Student: What is the starting design, and how does it sit?

Tutor: It is an 86-residue minibinder against a metallo-beta-lactamase domain-containing protein from Actinomycetes. All structures and binding effects here are computed, and none has been tested experimentally.

Student: Here are the sequences.

Target: MLVTHLGHSCLLVEIAERRLLVDPGTFTPGFEELTDIDAVLVTHQHPDHLDQERLPYLLRRNTGARLLSDPETAAQLREHRFDVDELPSRLLWKFGDVEVRPHLGAHAVIHADMPRIGNTGLTLSAPGGMSLFHPGDALDIDPGSVDVVAVPVNAPWCAMKESVDFVRRLAPSMFIPIHDGLLAPRGRQLYVGQIDRLAGEEVSLCDLAGRGPVDLTCCRS

Starting binder: MEDLSEEEREARREAQRAFAKYIDRETRRIEELLEAGNLRKARELFADLKDNYALLLREYPDFDDPNEQYRRAAAYLEEEIERAAR

Predicted starting complex, target first:
Amino acid sequence: MLVTHLGHSCLLVEIAERRLLVDPGTFTPGFEELTDIDAVLVTHQHPDHLDQERLPYLLRRNTGARLLSDPETAAQLREHRFDVDELPSRLLWKFGDVEVRPHLGAHAVIHADMPRIGNTGLTLSAPGGMSLFHPGDALDIDPGSVDVVAVPVNAPWCAMKESVDFVRRLAPSMFIPIHDGLLAPRGRQLYVGQIDRLAGEEVSLCDLAGRGPVDLTCCRS
Amino acid sequence: MEDLSEEEREARREAQRAFAKYIDRETRRIEELLEAGNLRKARELFADLKDNYALLLREYPDFDDPNEQYRRAAAYLEEEIERAAR
């Protein structure tokens, strides 16, 4: 499994000869220039996870790429004339040997006066390989046993202690910091460092920022 | 217990609705790929459609293909792909 952190919550996951792009949002530079994309997966409708202005350029470069999202985001995308499929709850999806398991839920609470929108977490795996869980913006999902977890490190809806509790609850072999687009470098170092210190003795940090494509079997902190 | 059973029934209905929409959209996308001469990608999408139907049946063994939607789409697409390959 080869993973590139393109910025914020955007991951390019290369697994079993397929290329899956997760959450190409407004904080992610250059995603519209990618090629050979088999699927674009969107966890929820917020602009930092879904840049609807640049998405058409990506899709035109990637004829036959499938666009998949949670039901609420799919409805919004259809109003803007995108060809999108809904990720239903609990149904496994295949792209060749790649398995995508959606976990339908709701975005983390931002404020009691704001309605919660839908959010789909995603487990990506292939036979004999590692599994990767991307939660979107929800820290209450139970994906079961997974090898790698993408961990949102900072957001208006999230205190650092909630990111720590999330990674401890899932107890993966390693975690990838995501949702870092609002942090200056010093702040990022603080959040990532503290979450790593508190994640648990058997949980390794795999920080992909600025590293390009990384083979997760070789990712040691 | 009764809440778990209701949740299971709703998850099943949601999966069926999403799959029904997926069949229709994938049929159109495969048609568009065939019209563009992209036979390789059309075959890939059709293989994925068949694999995902088998997974639906594994997850919900009592799923009944309403109006034979999948069977008709699969037969149609197989014929269209064969025609394009000639």
């Amino acid at each position: 499994m080869l993973v590139t952190h393109l910025g914020h919550s955007c991951l390019l996951v290369e697994i079993a000869e397929r290329r899956l792009l997760v959450d190409p949002g407004t904080f992610t530079p250059g995603f519209e220039e990618l090629t050979d994309i088999d699927a674009v997966l969107v966890t929820h409708q917020h602009p930092d996870h879904l840049d609807q202005e640049r998405l058409p350029y990506l899709l035109r470069r990637n004829t036959g790429a499938r666009l998949l999202s949670d039901p609420e985001t799919a409805a919004q995308l259809r109003e803007h004339r995108f060809d999108v499929d809904e990720l239903p709850s609990r149904l496994l999806w295949k792209f060749g040997d790649v398995e995508v398991r959606p976990h339908l839920g709701a975005h983390a609470v931002i404020h009691a006066d704001m309605p919660r929108i839908g959010n789909t977490g995603l487990t990506l795996s292939a036979p004999g390989g590692m599994s990767l869980f991307h939660p979107g913006d929800a820290l209450d999902i139970d994906p079961g046993s997974v090898d790698v977890v993408a961990v949102p490190v900072n957001a208006p809806w999230c205190a650092m202690k909630e990111s720590v509790d999330f990674v401890r609850r899932l107890a993966p072999s390693m975690f990838i910091p995501i949702h870092d687009g609002l942090l200056a470098p010093r702040g990022r170092q603080l959040y990532v460092g503290q979450i790593d210190r508190l994640a648990g003795e058997e949980v390794s940090l795999c920080d992909l920022a600025g590293r390009g494509p990384v083979d997760l079997t070789c990712c040691r902190s | 217990m009764e809440d778990l059973s209701e949740e299971e029934r709703e998850a099943r209905r949601e999966a069926q609705r999403a799959f029904a929409k997926y069949i229709d959209r994938e049929t159109r996308r495969i048609e568009e790929l065939l019209e563009a001469g992209n036979l390789r990608k059309a075959r890939e999408l059709f293989a994925d459609l068949k694999d995902n139907y088998a997974l639906l049946l594994r997850e919900y063994p009592d799923f009944d293909d309403p109006n034979e939607q999948y069977r008709r789409a699969a037969a149609y697409l197989e014929e269209e792909i064969e025609r394009a390959a000639r």

Tutor: Two binder helices lie across target strands and loops. On helix 1, Tyr22 rests against target Arg66, Asp85 and Trp93. On helix 2, Asp48 pairs with target Arg18 and Arg66, while Asn52, Leu55 and Leu56 follow the target's stretch from Leu91 to Lys94.

Student: What does N52D do in the first trial?

Tutor: It is predicted to be severely damaging. Asn52 lies against target Trp93 and Lys94, hydrogen-bonding to the Lys94 backbone. With aspartate, no reliable bound arrangement emerges. The amide's hydrogen-bond donor may be needed, or a charge may be costly here.

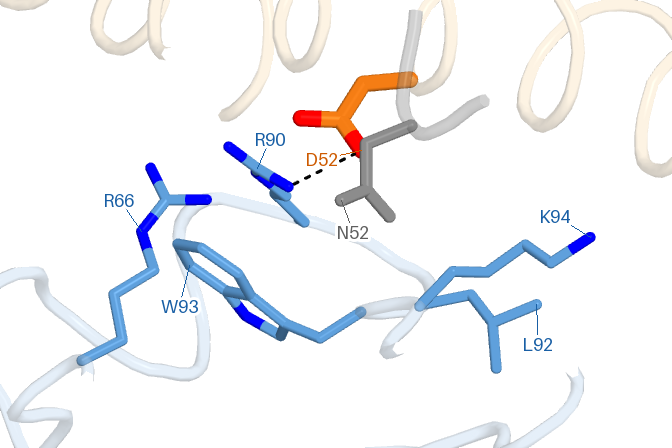
N52D near target Trp93 and Lys94, with the old side chain gray, the new one orange and target residues blue. In every panel, a dashed line is a polar contact in that particular model; the text goes by what most predictions agree on, which may be fewer bonds.

Student: And E14M+E44Q?

Tutor: The pair comes out ahead in the prediction and becomes the reference, the design later substitutions build on. On helix 1, Met14 touches target Pro88, as glutamate did. On helix 2, Gln44 replaces a like-charge approach to target Asp38 with a hydrogen bond and leans on target Arg18. Either substitution could be responsible.

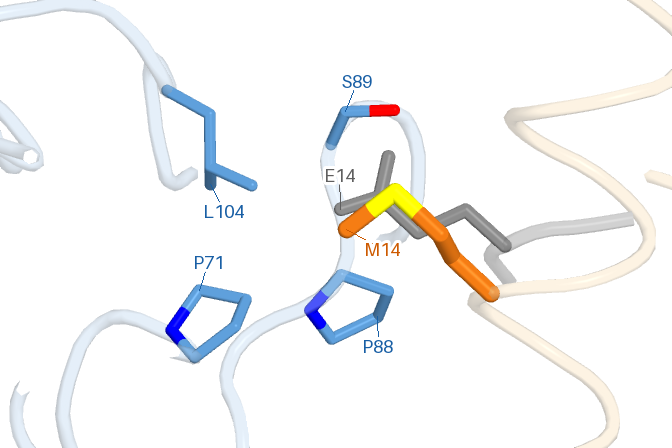
E14M beside target Pro88 and Leu104.

Student: What about K21Y+Y22T on helix 1?

Tutor: Computed binding goes down sharply. Position 21 loses its salt bridge to target Glu86 and finds no lasting partner. Thr22 hydrogen-bonds to target Asp85 but gives up the ring's packing against Arg66 and Trp93. This trial cannot divide the blame.

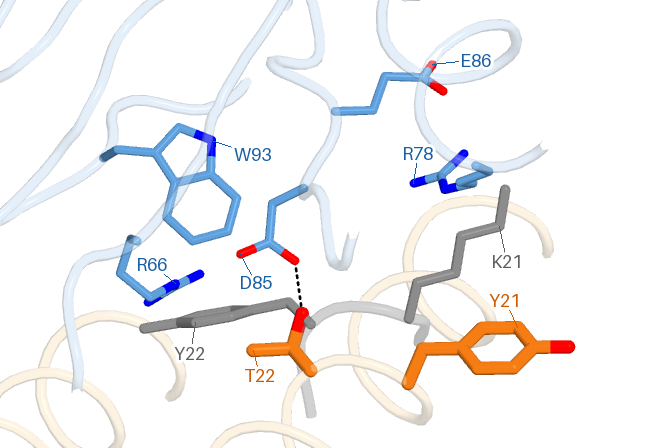
K21Y+Y22T with target Arg66, Asp85, Glu86 and Trp93.

Student: How does L45N on helix 2 fare?

Tutor: It is predicted to be advantageous and is carried forward. Leucine only grazes target Gly64, whereas asparagine hydrogen-bonds to its backbone. An exposed loop backbone plausibly suits an amide better than a hydrocarbon.

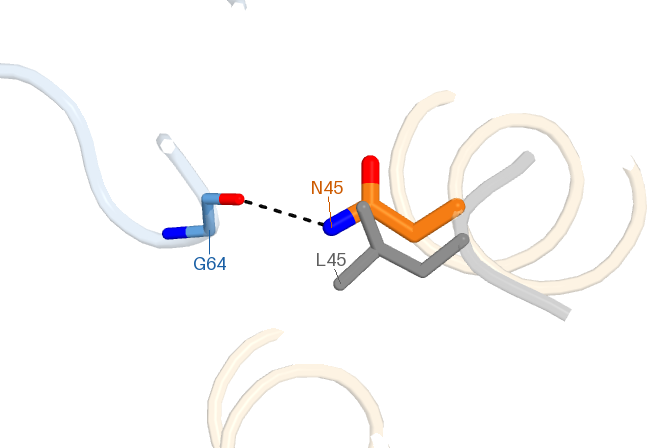
L45N beside target Gly64.

Student: What if Q44E restores the glutamate?

Tutor: Predicted binding is essentially unchanged, so Gln44 stays. Glutamate trades the hydrogen bond to target Asp38 for a salt bridge with target Arg18, while bringing like charges together again. These effects may cancel, which cautions against crediting Gln44 for the earlier gain.

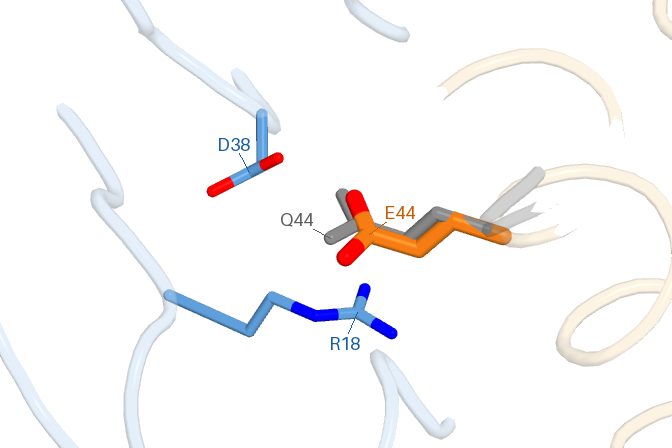
Q44E with target Arg18 and Asp38.

Student: And Y22T alone?

Tutor: Predicted binding is weaker. Threonine still touches target Asp85 and Trp93 and adds a hydrogen bond to Asp85, but no longer reaches Arg66. The broad ring probably fills this space better than a short side chain.

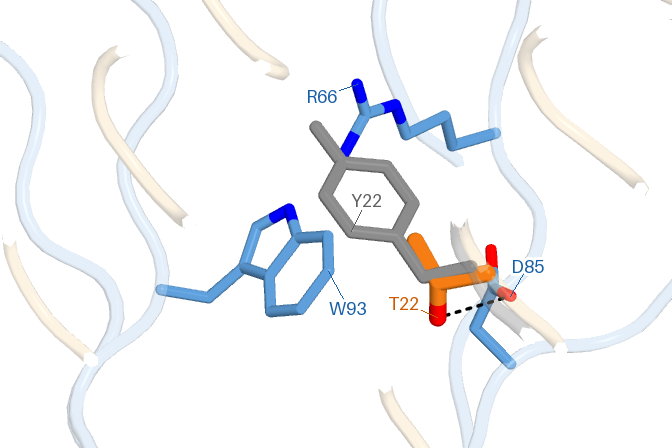
Y22T with target Arg66, Asp85 and Trp93.

Student: What happens with L56V on helix 2?

Tutor: It is predicted to be tolerated, without displacing the reference. Valine sits against target Leu91, which leucine only brushes, but that brings no evident benefit.

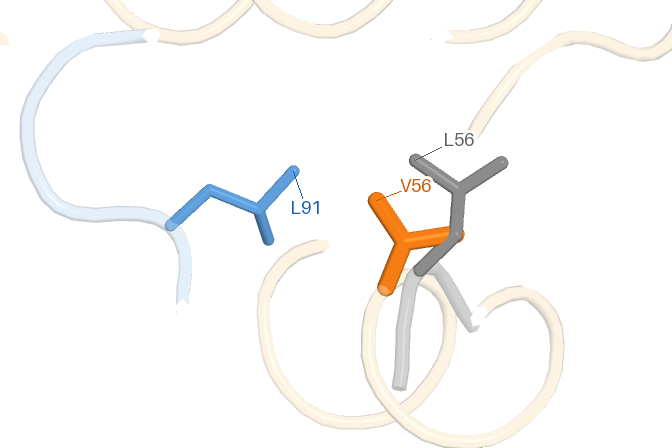
L56V beside target Leu91.

Student: And E32Q on helix 1?

Tutor: Computed binding holds level, and Glu32 stays. Neither side chain keeps contact with the target, so this charge seems to matter little.

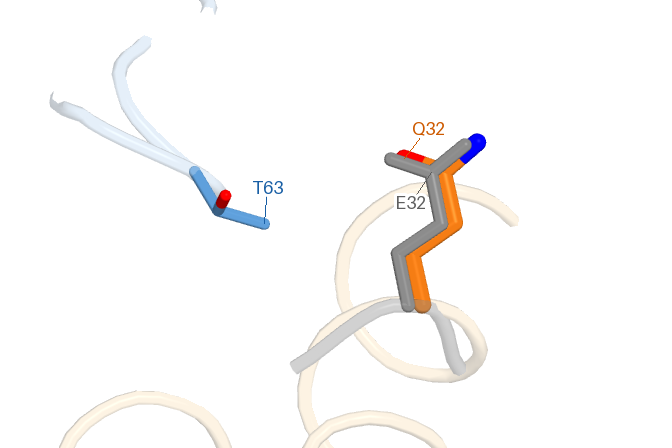
E32Q near target Thr63.

Student: What about F19M+N45D, one on each helix?

Tutor: They come out far behind in the prediction. Met19 loses phenylalanine's contact with target Trp93, and Asp45 loses the hydrogen bond to the target's Gly64 backbone. Aspartate cannot donate as asparagine does, but either loss could matter.

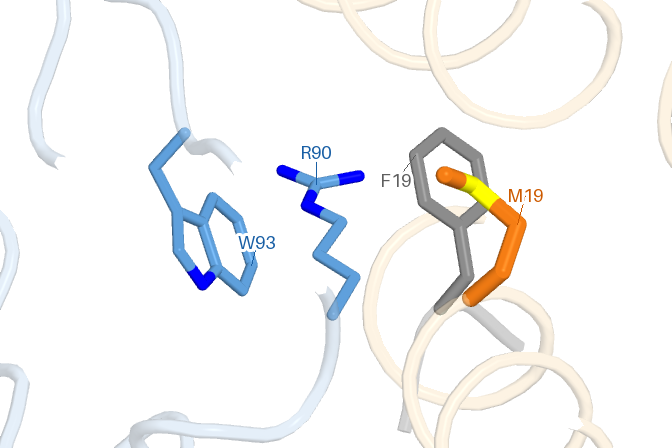
F19M near target Arg90 and Trp93.

Student: How does K21G fare?

Tutor: Predicted binding is stronger, and the reference now includes Gly21. Lys21 has no persistent target contact by this stage, and glycine merely skims target Asp85. Nearby, binder Arg17 and Ala18 engage target Glu86, and binder Arg28 takes over pairing with target Asp83 from Arg25 and Arg29. Removing the side chain may let its neighbors settle differently, since glycine's own contact explains little.

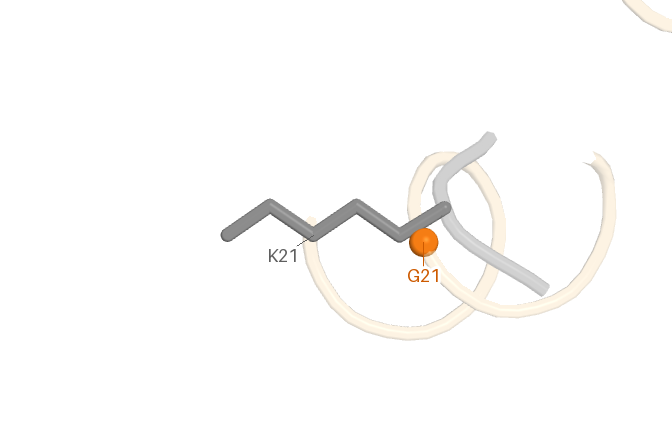
K21G, with no target residue close enough to be drawn.

Student: And L33I on helix 1?

Tutor: The prediction treats it as neutral, so Leu33 remains. Both isomers cover target Thr63 and Gly64, apparently regardless of branching.

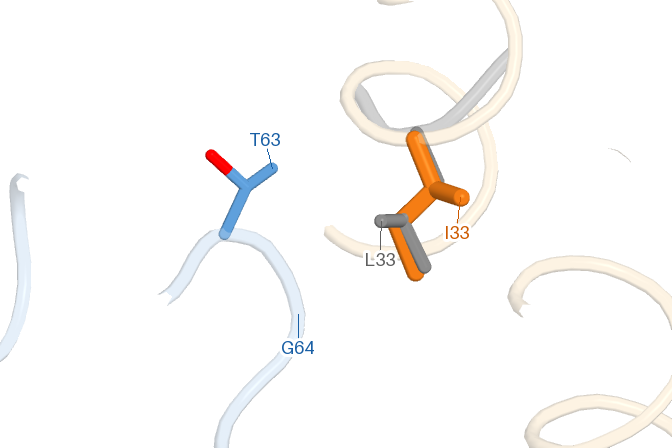
L33I beside target Thr63 and Gly64.

Student: What does F19W do?

Tutor: Computed binding barely moves, and Phe19 is kept. Either aromatic ring meets target Trp93, and the larger offers no apparent advantage.

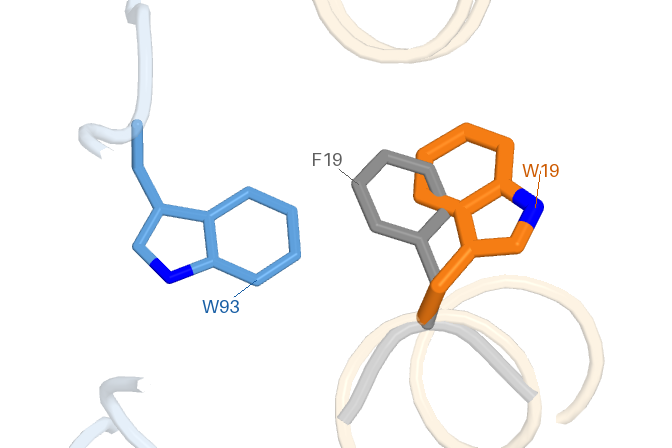
F19W near target Trp93.

Student: What about E8W+L33Y, both on helix 1?

Tutor: This pair is predicted to be very damaging. Trp8 only grazes target Arg90, like the glutamate before it. Tyr33 keeps target Gly64 but loses Thr63, and binder Ala11, Arg17 and Gln44 lose contacts too. Added bulk may shift the binder, though neither substitution is isolated.

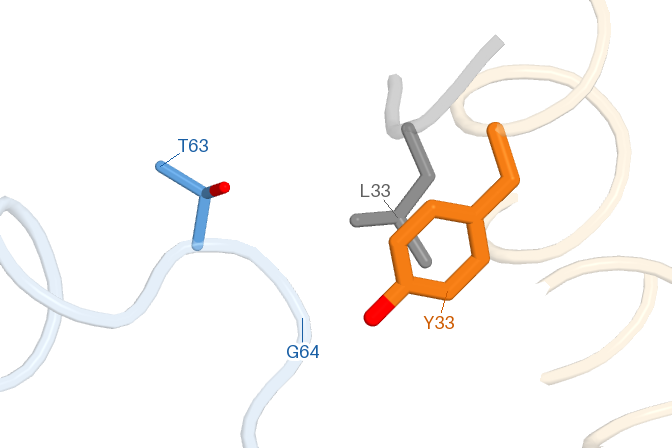
L33Y beside target Thr63 and Gly64.

Student: And E59Q on helix 2?

Tutor: It comes out even in the prediction and is not adopted. Glutamate touches target Leu91, while glutamine moves to Leu92 and hydrogen-bonds to its backbone. A new hydrogen bond need not bring a net gain.

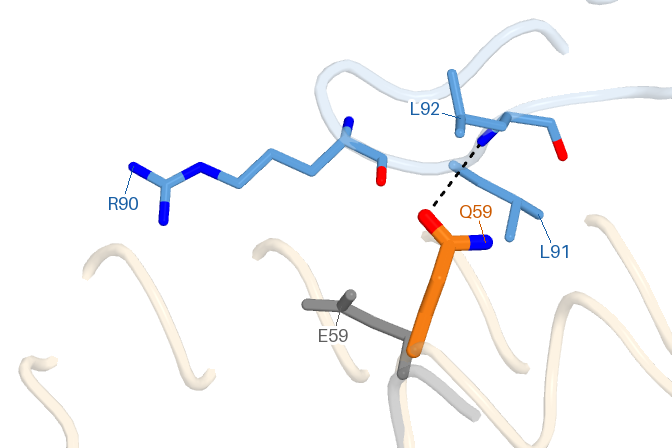
E59Q with target Leu91 and Leu92.

Student: How about Y22F+R29M on helix 1?

Tutor: Computed binding goes down. Phe22 keeps tyrosine's packing partners. Met29 touches target Gly64 and Ala65, escaping the like charge of target Arg66 but losing the salt bridge to Asp85. Binder Phe19 also leaves target Trp93. The lost salt bridge is a plausible cause, but the missing hydroxyl could matter too.

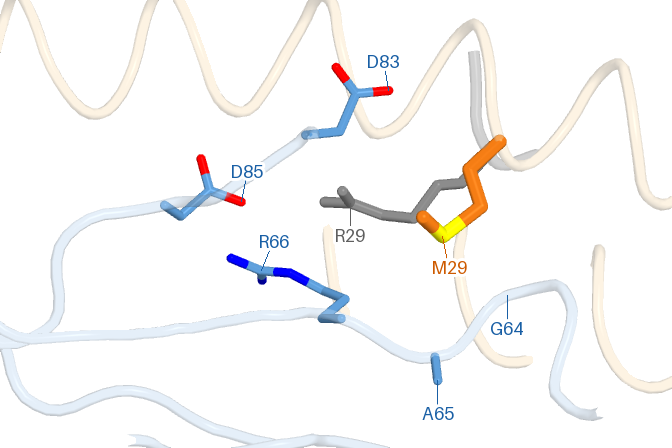
R29M with target Gly64, Ala65, Arg66 and Asp85.

Student: What does L56F do?

Tutor: It is predicted to be tolerated, and Leu56 stays. Phenylalanine rests on target Leu91, as valine does, suggesting that hydrophobic size matters little here.

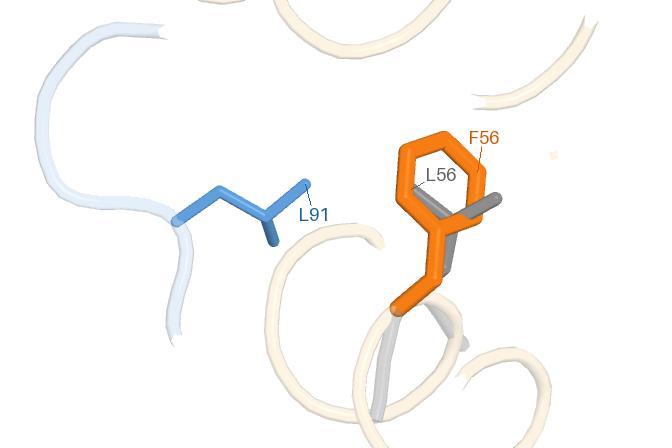
L56F beside target Leu91.

Student: And E8K+L55K, one on each helix?

Tutor: Predicted binding is weaker. Lys8 loses glutamate's faint contact with target Arg90, while Lys55 retains leucine's contacts with target Leu92 and Lys94. Binder Ala11, Arg17 and Ala18 also lose contacts. Positive charges near Arg90 and Lys94 may be unfavorable, but the two effects cannot be separated.

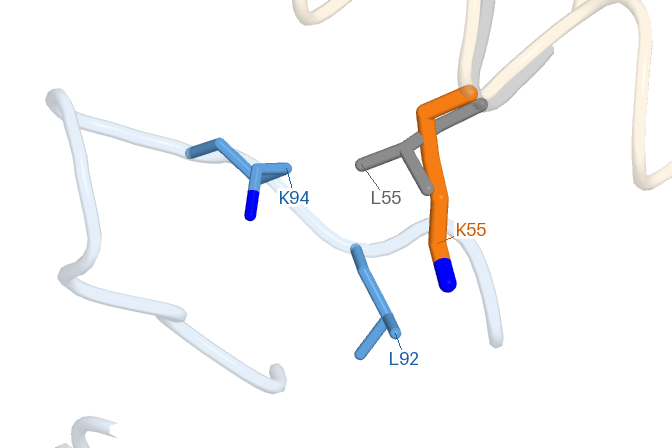
L55K beside target Leu92 and Lys94.

Student: Which design is best overall?

Tutor: The one carrying E14M+K21G+E44Q+L45N. Its predicted binding is much stronger than the starting design's, and its interface is modeled with confidence.

Final binder: MEDLSEEEREARRMAQRAFAGYIDRETRRIEELLEAGNLRKARQNFADLKDNYALLLREYPDFDDPNEQYRRAAAYLEEEIERAAR

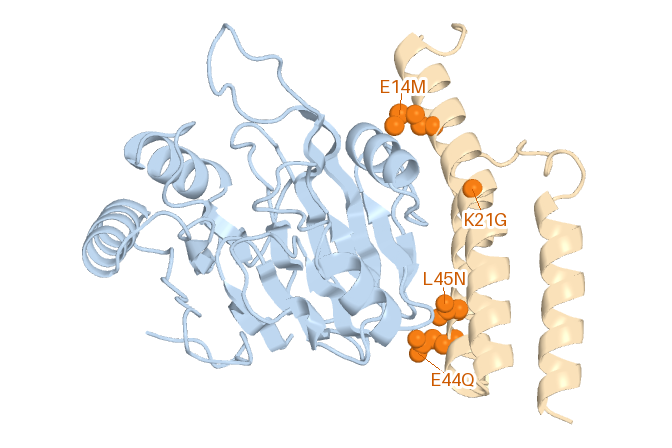
The final complex, with the target pale blue, the binder pale orange and side chains that differ from the start as orange spheres.

Student: So what does this target want from a binder?

Tutor: The predictions favor neutral amides at binder positions 52 and 45, reaching the backbone of target Lys94 and Gly64. They favor tyrosine at 22, spanning target Arg66, Asp85 and Trp93, with an aromatic at 19 also meeting Trp93. At 21, glycine does better than lysine.

Around these, binder Arg17, Arg25, Arg28 and Arg29 pair with target Glu86, Asp85 and Asp83, while binder Lys41 and Asp48 pair with target Asp38 and Arg18. Binder Met14 ends up on target Leu104 and Leu55 on target Leu92, though none of these residues is assessed alone. Leucine or isoleucine suits 33, and 32, 44, 56 and 59 accept the alternatives tried.

The predictions argue most directly against aspartate at 52 and threonine at 22. Methionine at 19 or 29, tyrosine at 21 or 33, phenylalanine at 22, aspartate at 45, lysine at 55, and tryptophan or lysine at 8 are suspect only as members of unfavorable pairs.